# Side-chain changes in a minibinder against a GntR family regulator

The target, a GntR family transcriptional regulator from Synergistales, possibly just one domain of it: MDIIDLKIRDYKNAREAAFEKIKEAIIKGHFKPGEKLVEQTLAQEMGVSRTPVREAIRRLEAEGFVISIPRKGVVVSRADKEEIVQLYSIRAELEGLAARWAIENADEDDIQKLDEAISRMEETVASGDLDGVVQSNALFHDAIAQASKSRILCTLLKTLQDNIQRFRFQSLHLPGRPEAALAEHKEIIAAIKEKKAEEADRLLKEHLQNACAAALAHMK

The starting minibinder, 68 residues long: MIEKIRKLLRSDSPQSRIYGAGLLLVYAYRNGVGEDVREILKEIEDSDDDDETVQKAKEELKELERRQ

This is the structural model for those sequences.
């Protein structure tokens, strides 16, 4: 894992910046599951007061990234295998609906964005750029949500994506998984372009089951 | 699925309740807005959940009911 720069340089948005920097550190594994987060230490490293850090931690707790433990303070949350399976199952249902609505509602620009996400993933997989693979994978799923033309699905899927991001990061670091995920994405977009709603739904569920299995395999 | 949706919506976790609302939308899209969906919508209203995402899901469900 690369070193993450926690310094905040724009104090007008210190609360939002603290939230995003801590979240990124958790997702990328700089802060490990079970690790204690100390407000004073974070404030010092970020170059801000404790108030924006405290508020950022409250948002992280509300979103499930950290938990408060009596007498121990705030720690990075740890998901068990059953929770991961549940989150991926929920994602599969919502994305299946998004794909069905994308078939009904997508315009040419939406289809182009799906093609661009796949092209970006082809490039990052070929170059071995795993951070780029994670980003282009997220772009593909976001493009499906956007193509559905449903603000509620976009909101729901964004919330889910944030919560599973570290498992997605770990899953795509499994050897062979980036190439398999790319192939699966190509099948899904083909089904969407051919307006095969049931096939797109099934392919997305299978894809997300494979992603879940890869995430679980990484956990040991 | 209905039991999983109820369990999520009764959770102390706001995020679990958001997921429950999302799954209710999927269930209703597939099965229509029947008595089971209406009972759960009433539970959401009785809980006075002010979450913007839960409220948006509720409005989408009411629109789906209107179209059927």

The site is mostly helical. The target offers a nonpolar surface made of Leu87, Ile90, Leu94, Leu97, Trp101, Ile152, Leu156 and Leu160, alongside polar residues such as Glu93, Thr159 and Asn163. The binder meets it mainly with helices 2 and 4.

All structures and effects here come from computational prediction, with nothing measured. Each candidate is built on, and compared with, the best design so far, called the working design.

## p.Tyr29His/p.Thr53Val

The p.Tyr29His/p.Thr53Val candidate is predicted to bind much more weakly. In helix 2, Tyr29 lies against target Leu97 and Trp101 and hydrogen-bonds to Glu104, while Thr53 in helix 4 rests on target Thr155 and Leu156. Histidine's smaller, more polar ring may cover its patch poorly, but no reliable complex emerges, and the two changes cannot be separated.

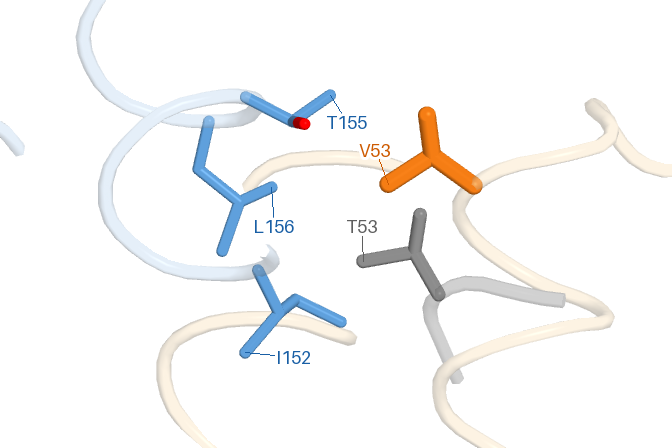
The p.Thr53Val change beside target Ile152, Thr155 and Leu156, with the old side chain gray, the new one orange and target residues blue. These views use one predicted model apiece and draw its polar contacts as dashes; the description keeps to bonds found in a majority of the models.

## p.Leu23Ile/p.Leu25Lys

For p.Leu23Ile/p.Leu25Lys, the predicted effect is strongly negative. Both positions are in helix 2: Leu23 sits on target Ile90 and Glu93, and Leu25 grazes target Leu97, Trp101 and Ile152. Isoleucine branches closer to the backbone, and lysine brings charge to a greasy surface. Either could hurt, though the binder's placement becomes too uncertain to tell.

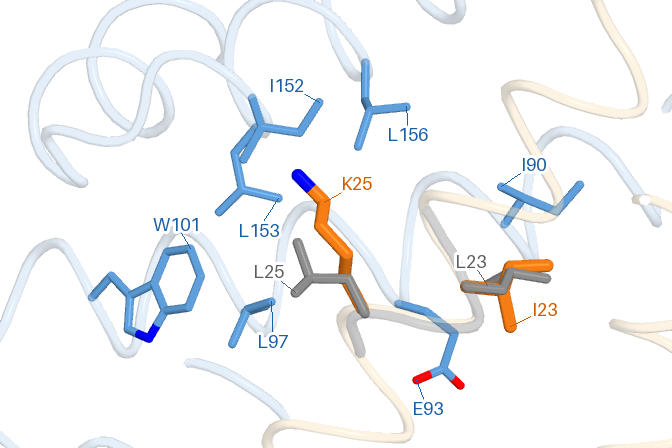
The p.Leu23Ile/p.Leu25Lys candidate overlaid on the earlier pose, near target Ile90, Glu93, Leu97 and Trp101.

## p.Leu8Ile/p.Lys56Glu

With p.Leu8Ile/p.Lys56Glu, the binder is predicted to bind more weakly. Glu56 in helix 4 turns a like-charge encounter with target Arg151 into a salt bridge and stays against Ile152. In helix 1, Ile8 loses the light touch that leucine has on target Gln86 and Ile90. That loss may matter, or the salt bridge may be worth little, as exposed ones often are.

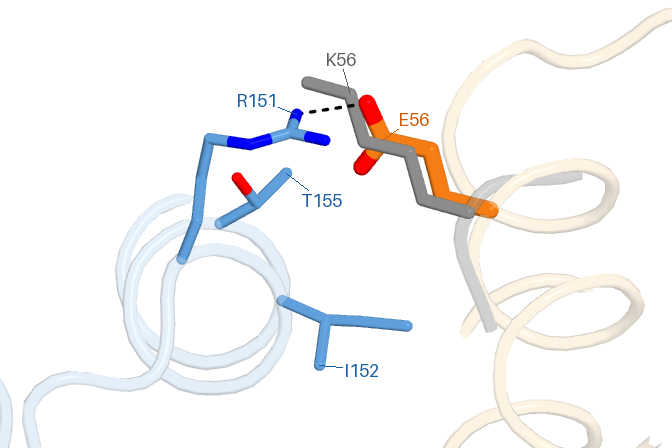
The p.Lys56Glu change with target Arg151, Ile152 and Thr155.

## p.Tyr29Leu/p.Arg30Lys

The pair p.Tyr29Leu/p.Arg30Lys has a large negative predicted effect. Leucine removes the ring and hydroxyl that Tyr29 presents to target Trp101 and Glu104. Next door, Arg30 forms salt bridges with target Glu93 and Asp201, which lysine may span less easily despite its matching charge. Both explanations are tentative, since the complex cannot be modelled with confidence.

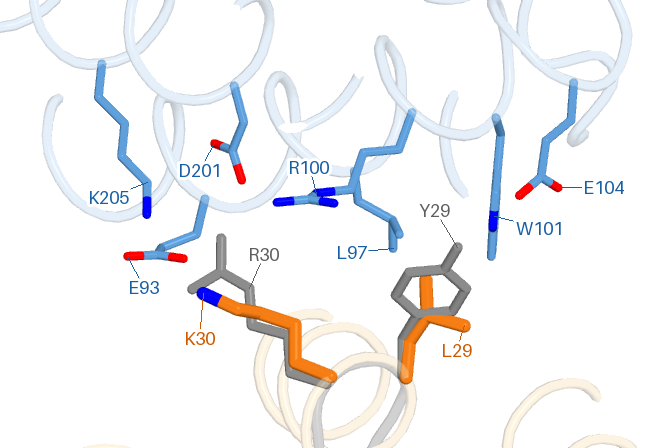
The p.Tyr29Leu/p.Arg30Lys candidate superimposed on the earlier pose, with target Glu93, Trp101, Glu104 and Asp201.

## p.Glu60Asp

On its own, p.Glu60Asp is predicted to bind far more weakly. Glu60 in helix 4 leans on target Ile152, and the aspartate version finds no dependable placement. Aspartate keeps the charge but is shorter by a methylene and less comfortable in a helix, so lost reach or a less stable helix could be responsible.

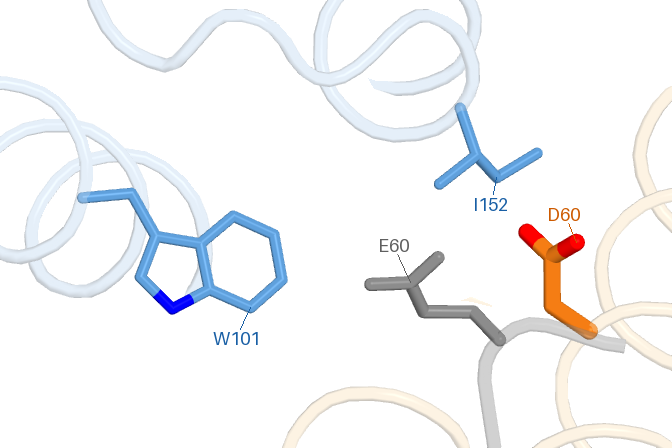
The p.Glu60Asp change near target Trp101 and Ile152.

## p.Gln15Ile/p.Tyr19Trp

The p.Gln15Ile/p.Tyr19Trp candidate is predicted to bind more tightly and becomes the working design. In helix 2, Gln15 touches target Glu63, whereas Ile15 packs against target Thr159. Trp19 keeps tyrosine's contacts with target Leu87, Ile90 and Leu160, trades the hydrogen bond to Asn163 for packing, and hydrogen-bonds to Thr159. The larger ring plausibly fills this nonpolar area better, although this candidate alone cannot divide the credit.

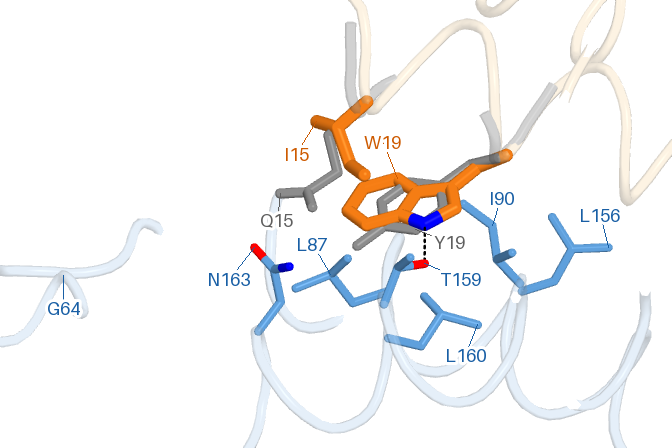
The p.Gln15Ile/p.Tyr19Trp changes among target Leu87, Ile90, Thr159, Leu160 and Asn163.

## p.Glu60Asp with Ile15 and Trp19

In the new background, the predicted effect of p.Glu60Asp is strongly negative. Here Glu60 only brushes target Ile152, yet shortening it again leaves the binding mode unresolved. So faint a contact does not explain the drop, which may have more to do with the binder's own helix.

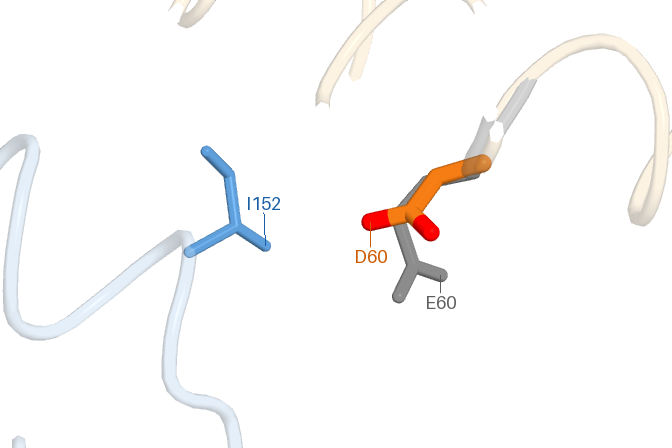
The p.Glu60Asp candidate placed on the earlier pose, beside target Ile152.

## p.Val26Tyr

Introducing p.Val26Tyr gives a binder predicted to bind much more weakly. Val26 in helix 2 nestles against target Glu93, Leu94 and Leu97. Tyrosine is probably too bulky for that space, though there is no trustworthy structure to confirm a clash.

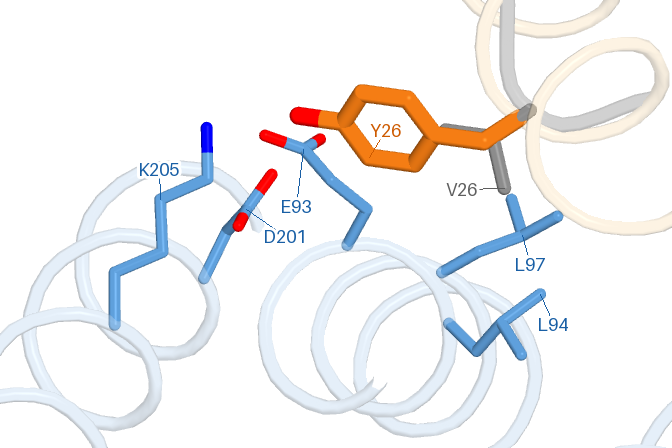
The p.Val26Tyr candidate overlaid on the earlier pose, with target Glu93, Leu94 and Leu97.

## p.Leu23Val

The predicted effect of p.Leu23Val is negative and large. Val23 still touches target Ile90 but no longer reaches Glu93. Binder Met1 also loses target Glu93, and binder Val26 loses target Leu97. A new contact from binder Ile18 to target Thr159 does not compensate. Leucine's length and shape appear to help seat the whole helix.

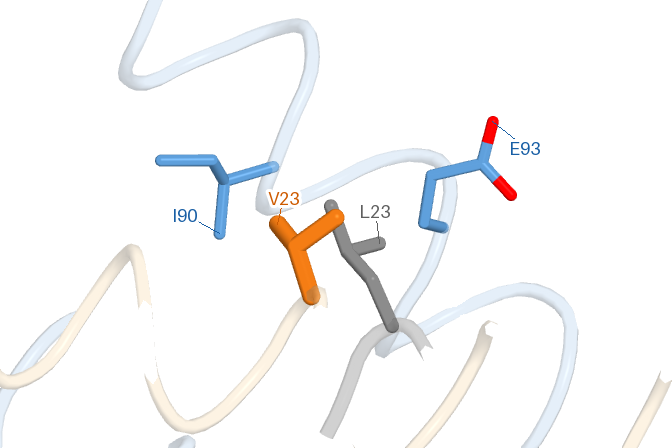
The p.Leu23Val change against target Ile90 and Glu93.

## p.Lys4Phe/p.Trp19Tyr

Together, p.Lys4Phe/p.Trp19Tyr yield a candidate predicted to bind more weakly. Lys4 in helix 1 just reaches target Ser89, and Phe4 finds no stable partner. Tyr19 keeps target Ile90 and Leu160 and adds Leu156, but gives up Leu87, Asn163 and the hydrogen bond to Thr159. Binder Ile15 loses Thr159 too. The smaller ring is a likely contributor, but it is not isolated here.

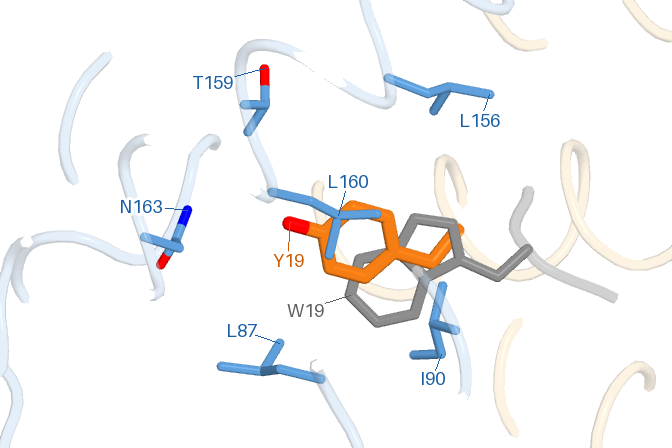
The p.Trp19Tyr change with target Leu87, Ile90, Leu156, Thr159 and Leu160.

## p.Ala57Ile

With p.Ala57Ile, the binder is predicted to bind much more tightly, and the change is carried forward. Ala57 in helix 4 makes only glancing contact with target Ile152, while isoleucine packs properly against it. Binder Trp19 also gains packing on target Thr159. The likely reason for the improvement is that the larger hydrocarbon side chain fills space that alanine leaves empty.

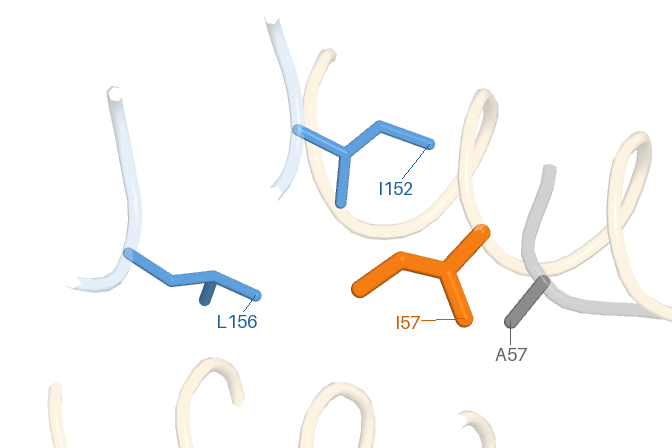
The p.Ala57Ile change next to target Ile152 and Leu156.

## p.Leu8Lys/p.Leu23Phe

For p.Leu8Lys/p.Leu23Phe, the predicted effect is sharply negative. Binder Leu8 and Leu23 both rest on target Ile90 in the working design, with Leu23 also touching Glu93. A charge at one position and a rigid ring at the other could each disturb that packing. No credible arrangement of the complex remains to show which does.

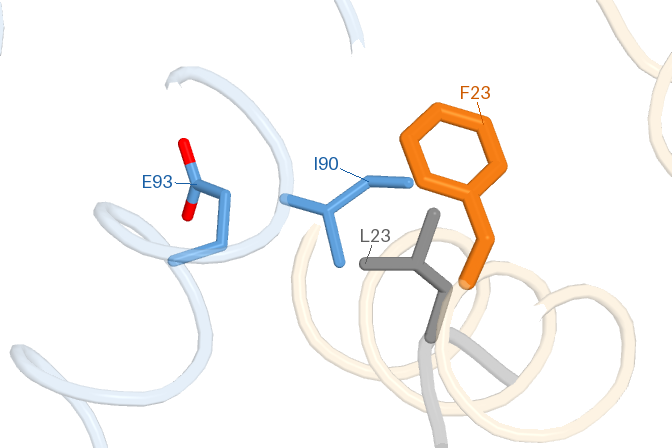
The p.Leu23Phe change near target Ile90 and Glu93.

## p.Trp19Ala

The p.Trp19Ala candidate is predicted to bind far more weakly. Trp19 covers target Leu87, Ile90, Thr159, Leu160 and Asn163, while alanine retains only Ile90. Binder Ile15 shifts from target Glu63 to Leu160, and binder Met1 and Lys4 lose their hold on target Glu93 and Ser89. This suggests that the big ring anchors its end of the interface.

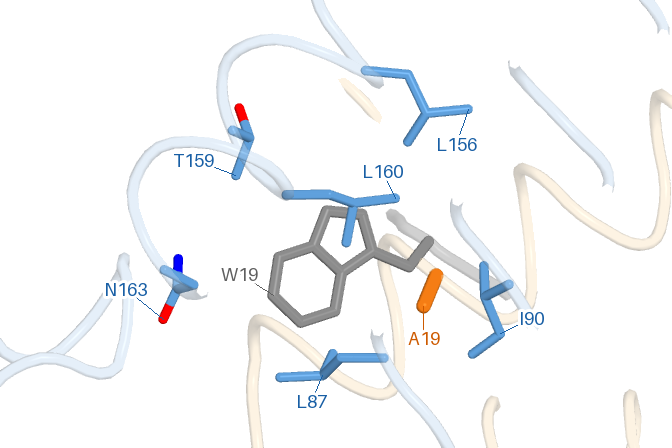
The p.Trp19Ala change amid target Leu87, Ile90, Thr159, Leu160 and Asn163.

## p.Trp19Tyr/p.Lys56Gln

The predicted effect of p.Trp19Tyr/p.Lys56Gln is roughly neutral, so the working design stays. Tyr19 keeps target Leu87, Ile90 and Leu160 and hydrogen-bonds to Asn163, but lets go of Thr159. Gln56 stays on target Ile152 without placing a positive charge near Arg151, and binder Tyr29 regains its hydrogen bond to target Glu104. Gains and losses may be cancelling.

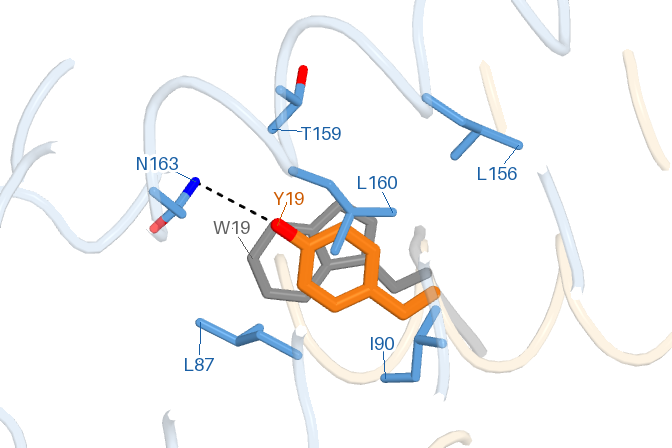
The p.Trp19Tyr change from this pair, with target Leu87, Ile90, Leu160 and Asn163.

## p.Trp19Tyr

By itself, p.Trp19Tyr is predicted to bind more weakly. Tyrosine holds target Leu87, Ile90 and Leu160 but loses Thr159 and Asn163, consistent with tryptophan's broader coverage being useful. The comparison also suggests that Gln56 offsets this loss in the previous candidate, perhaps by relieving repulsion from target Arg151.

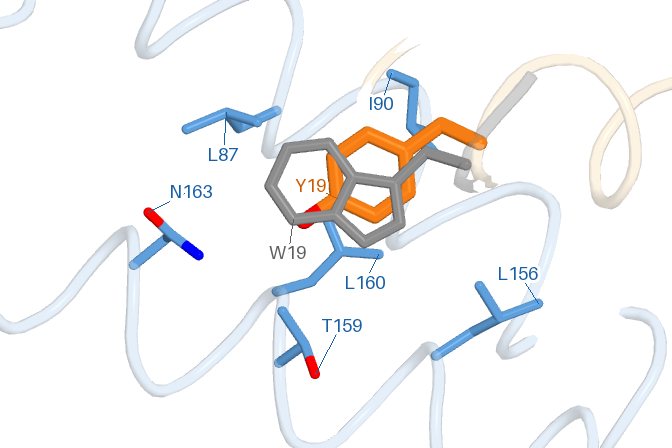
The lone p.Trp19Tyr change, with target Leu87, Ile90, Thr159, Leu160 and Asn163.

## p.Leu23Arg/p.Tyr29Trp

Combining p.Leu23Arg/p.Tyr29Trp has a strongly negative predicted effect. Arginine might pair with target Glu93, but it also puts a charge where Leu23 covers Ile90. Tryptophan enlarges a ring that already packs on target Leu97 and Trp101, and removes the hydroxyl of Tyr29, which here hydrogen-bonds to Trp101. The modelled complex is too uncertain to assign blame.

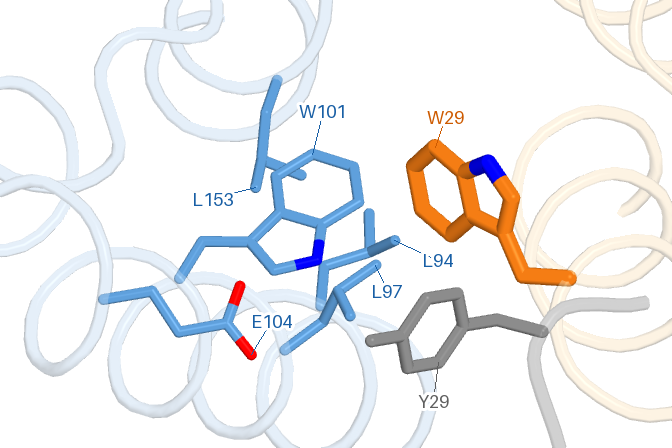
The p.Tyr29Trp change beside target Leu97, Trp101 and Glu104.

## p.Thr53Leu/p.Leu64Lys

The p.Thr53Leu/p.Leu64Lys candidate is predicted to bind more tightly and takes over as the working design. At this stage Thr53 touches only target Leu156, while Leu53 reaches Ile152 and Thr155 as well. Binder Leu25 settles onto target Leu97 and Trp101, and binder Lys56 is no longer close to target Arg151. In exchange, target Thr159 loses its contact with Ile15 and its hydrogen bond with Trp19.

Binder position 64, also in helix 4, has no lasting target contact before or after. Leu53 is therefore the likelier cause, though neither change is tried alone.

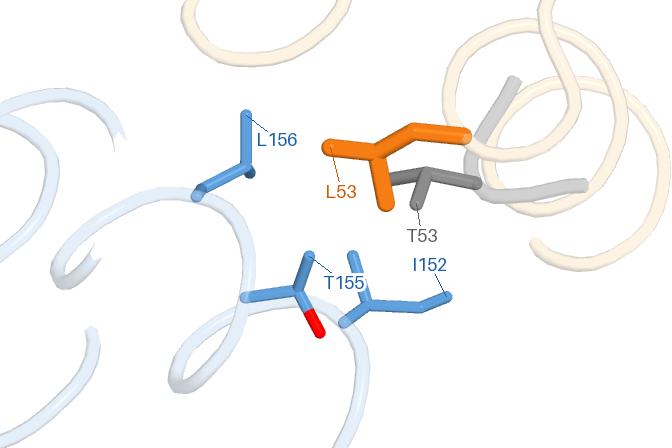
The p.Thr53Leu change against target Ile152, Thr155 and Leu156.

## The resulting design

The best design overall carries p.Gln15Ile/p.Tyr19Trp/p.Thr53Leu/p.Ala57Ile/p.Leu64Lys. It is predicted to bind much more tightly than the starting binder, with a confidently modelled interface.

Its sequence: MIEKIRKLLRSDSPISRIWGAGLLLVYAYRNGVGEDVREILKEIEDSDDDDELVQKIKEELKEKERRQ

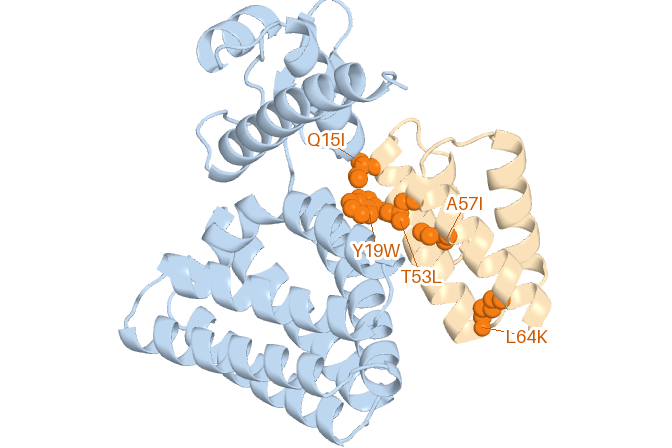
The whole final complex, with the target pale blue, the binder pale orange and the side chains that differ from the start as orange spheres.

## What this target wants from a binder

The predictions favor well-fitted nonpolar packing from both main helices. On binder helix 2, they favor tryptophan at 19 over target Leu87, Ile90 and Leu160, leucine at 23 against Ile90 and Glu93, and a compact valine at 26 beside Leu94 and Leu97. Leu25 and Tyr29 cover target Leu97 and Trp101 and look worth keeping, as does Ile15 by target Glu63, although these are changed only in pairs.

On binder helix 4, the predictions favor sizeable aliphatic side chains facing target Ile152 and Leu156: isoleucine at 57 most clearly, and probably leucine at 53. Neutral glutamine at 56 may help, on indirect evidence.

They argue against shrinking binder positions 19 or 23, putting a bulky ring at 26, or shortening Glu60 to aspartate. Every candidate that places a charge at 23 or 25 also fares badly in prediction, though always alongside another change, and an added salt bridge to target Arg151 is no guarantee of a predicted gain.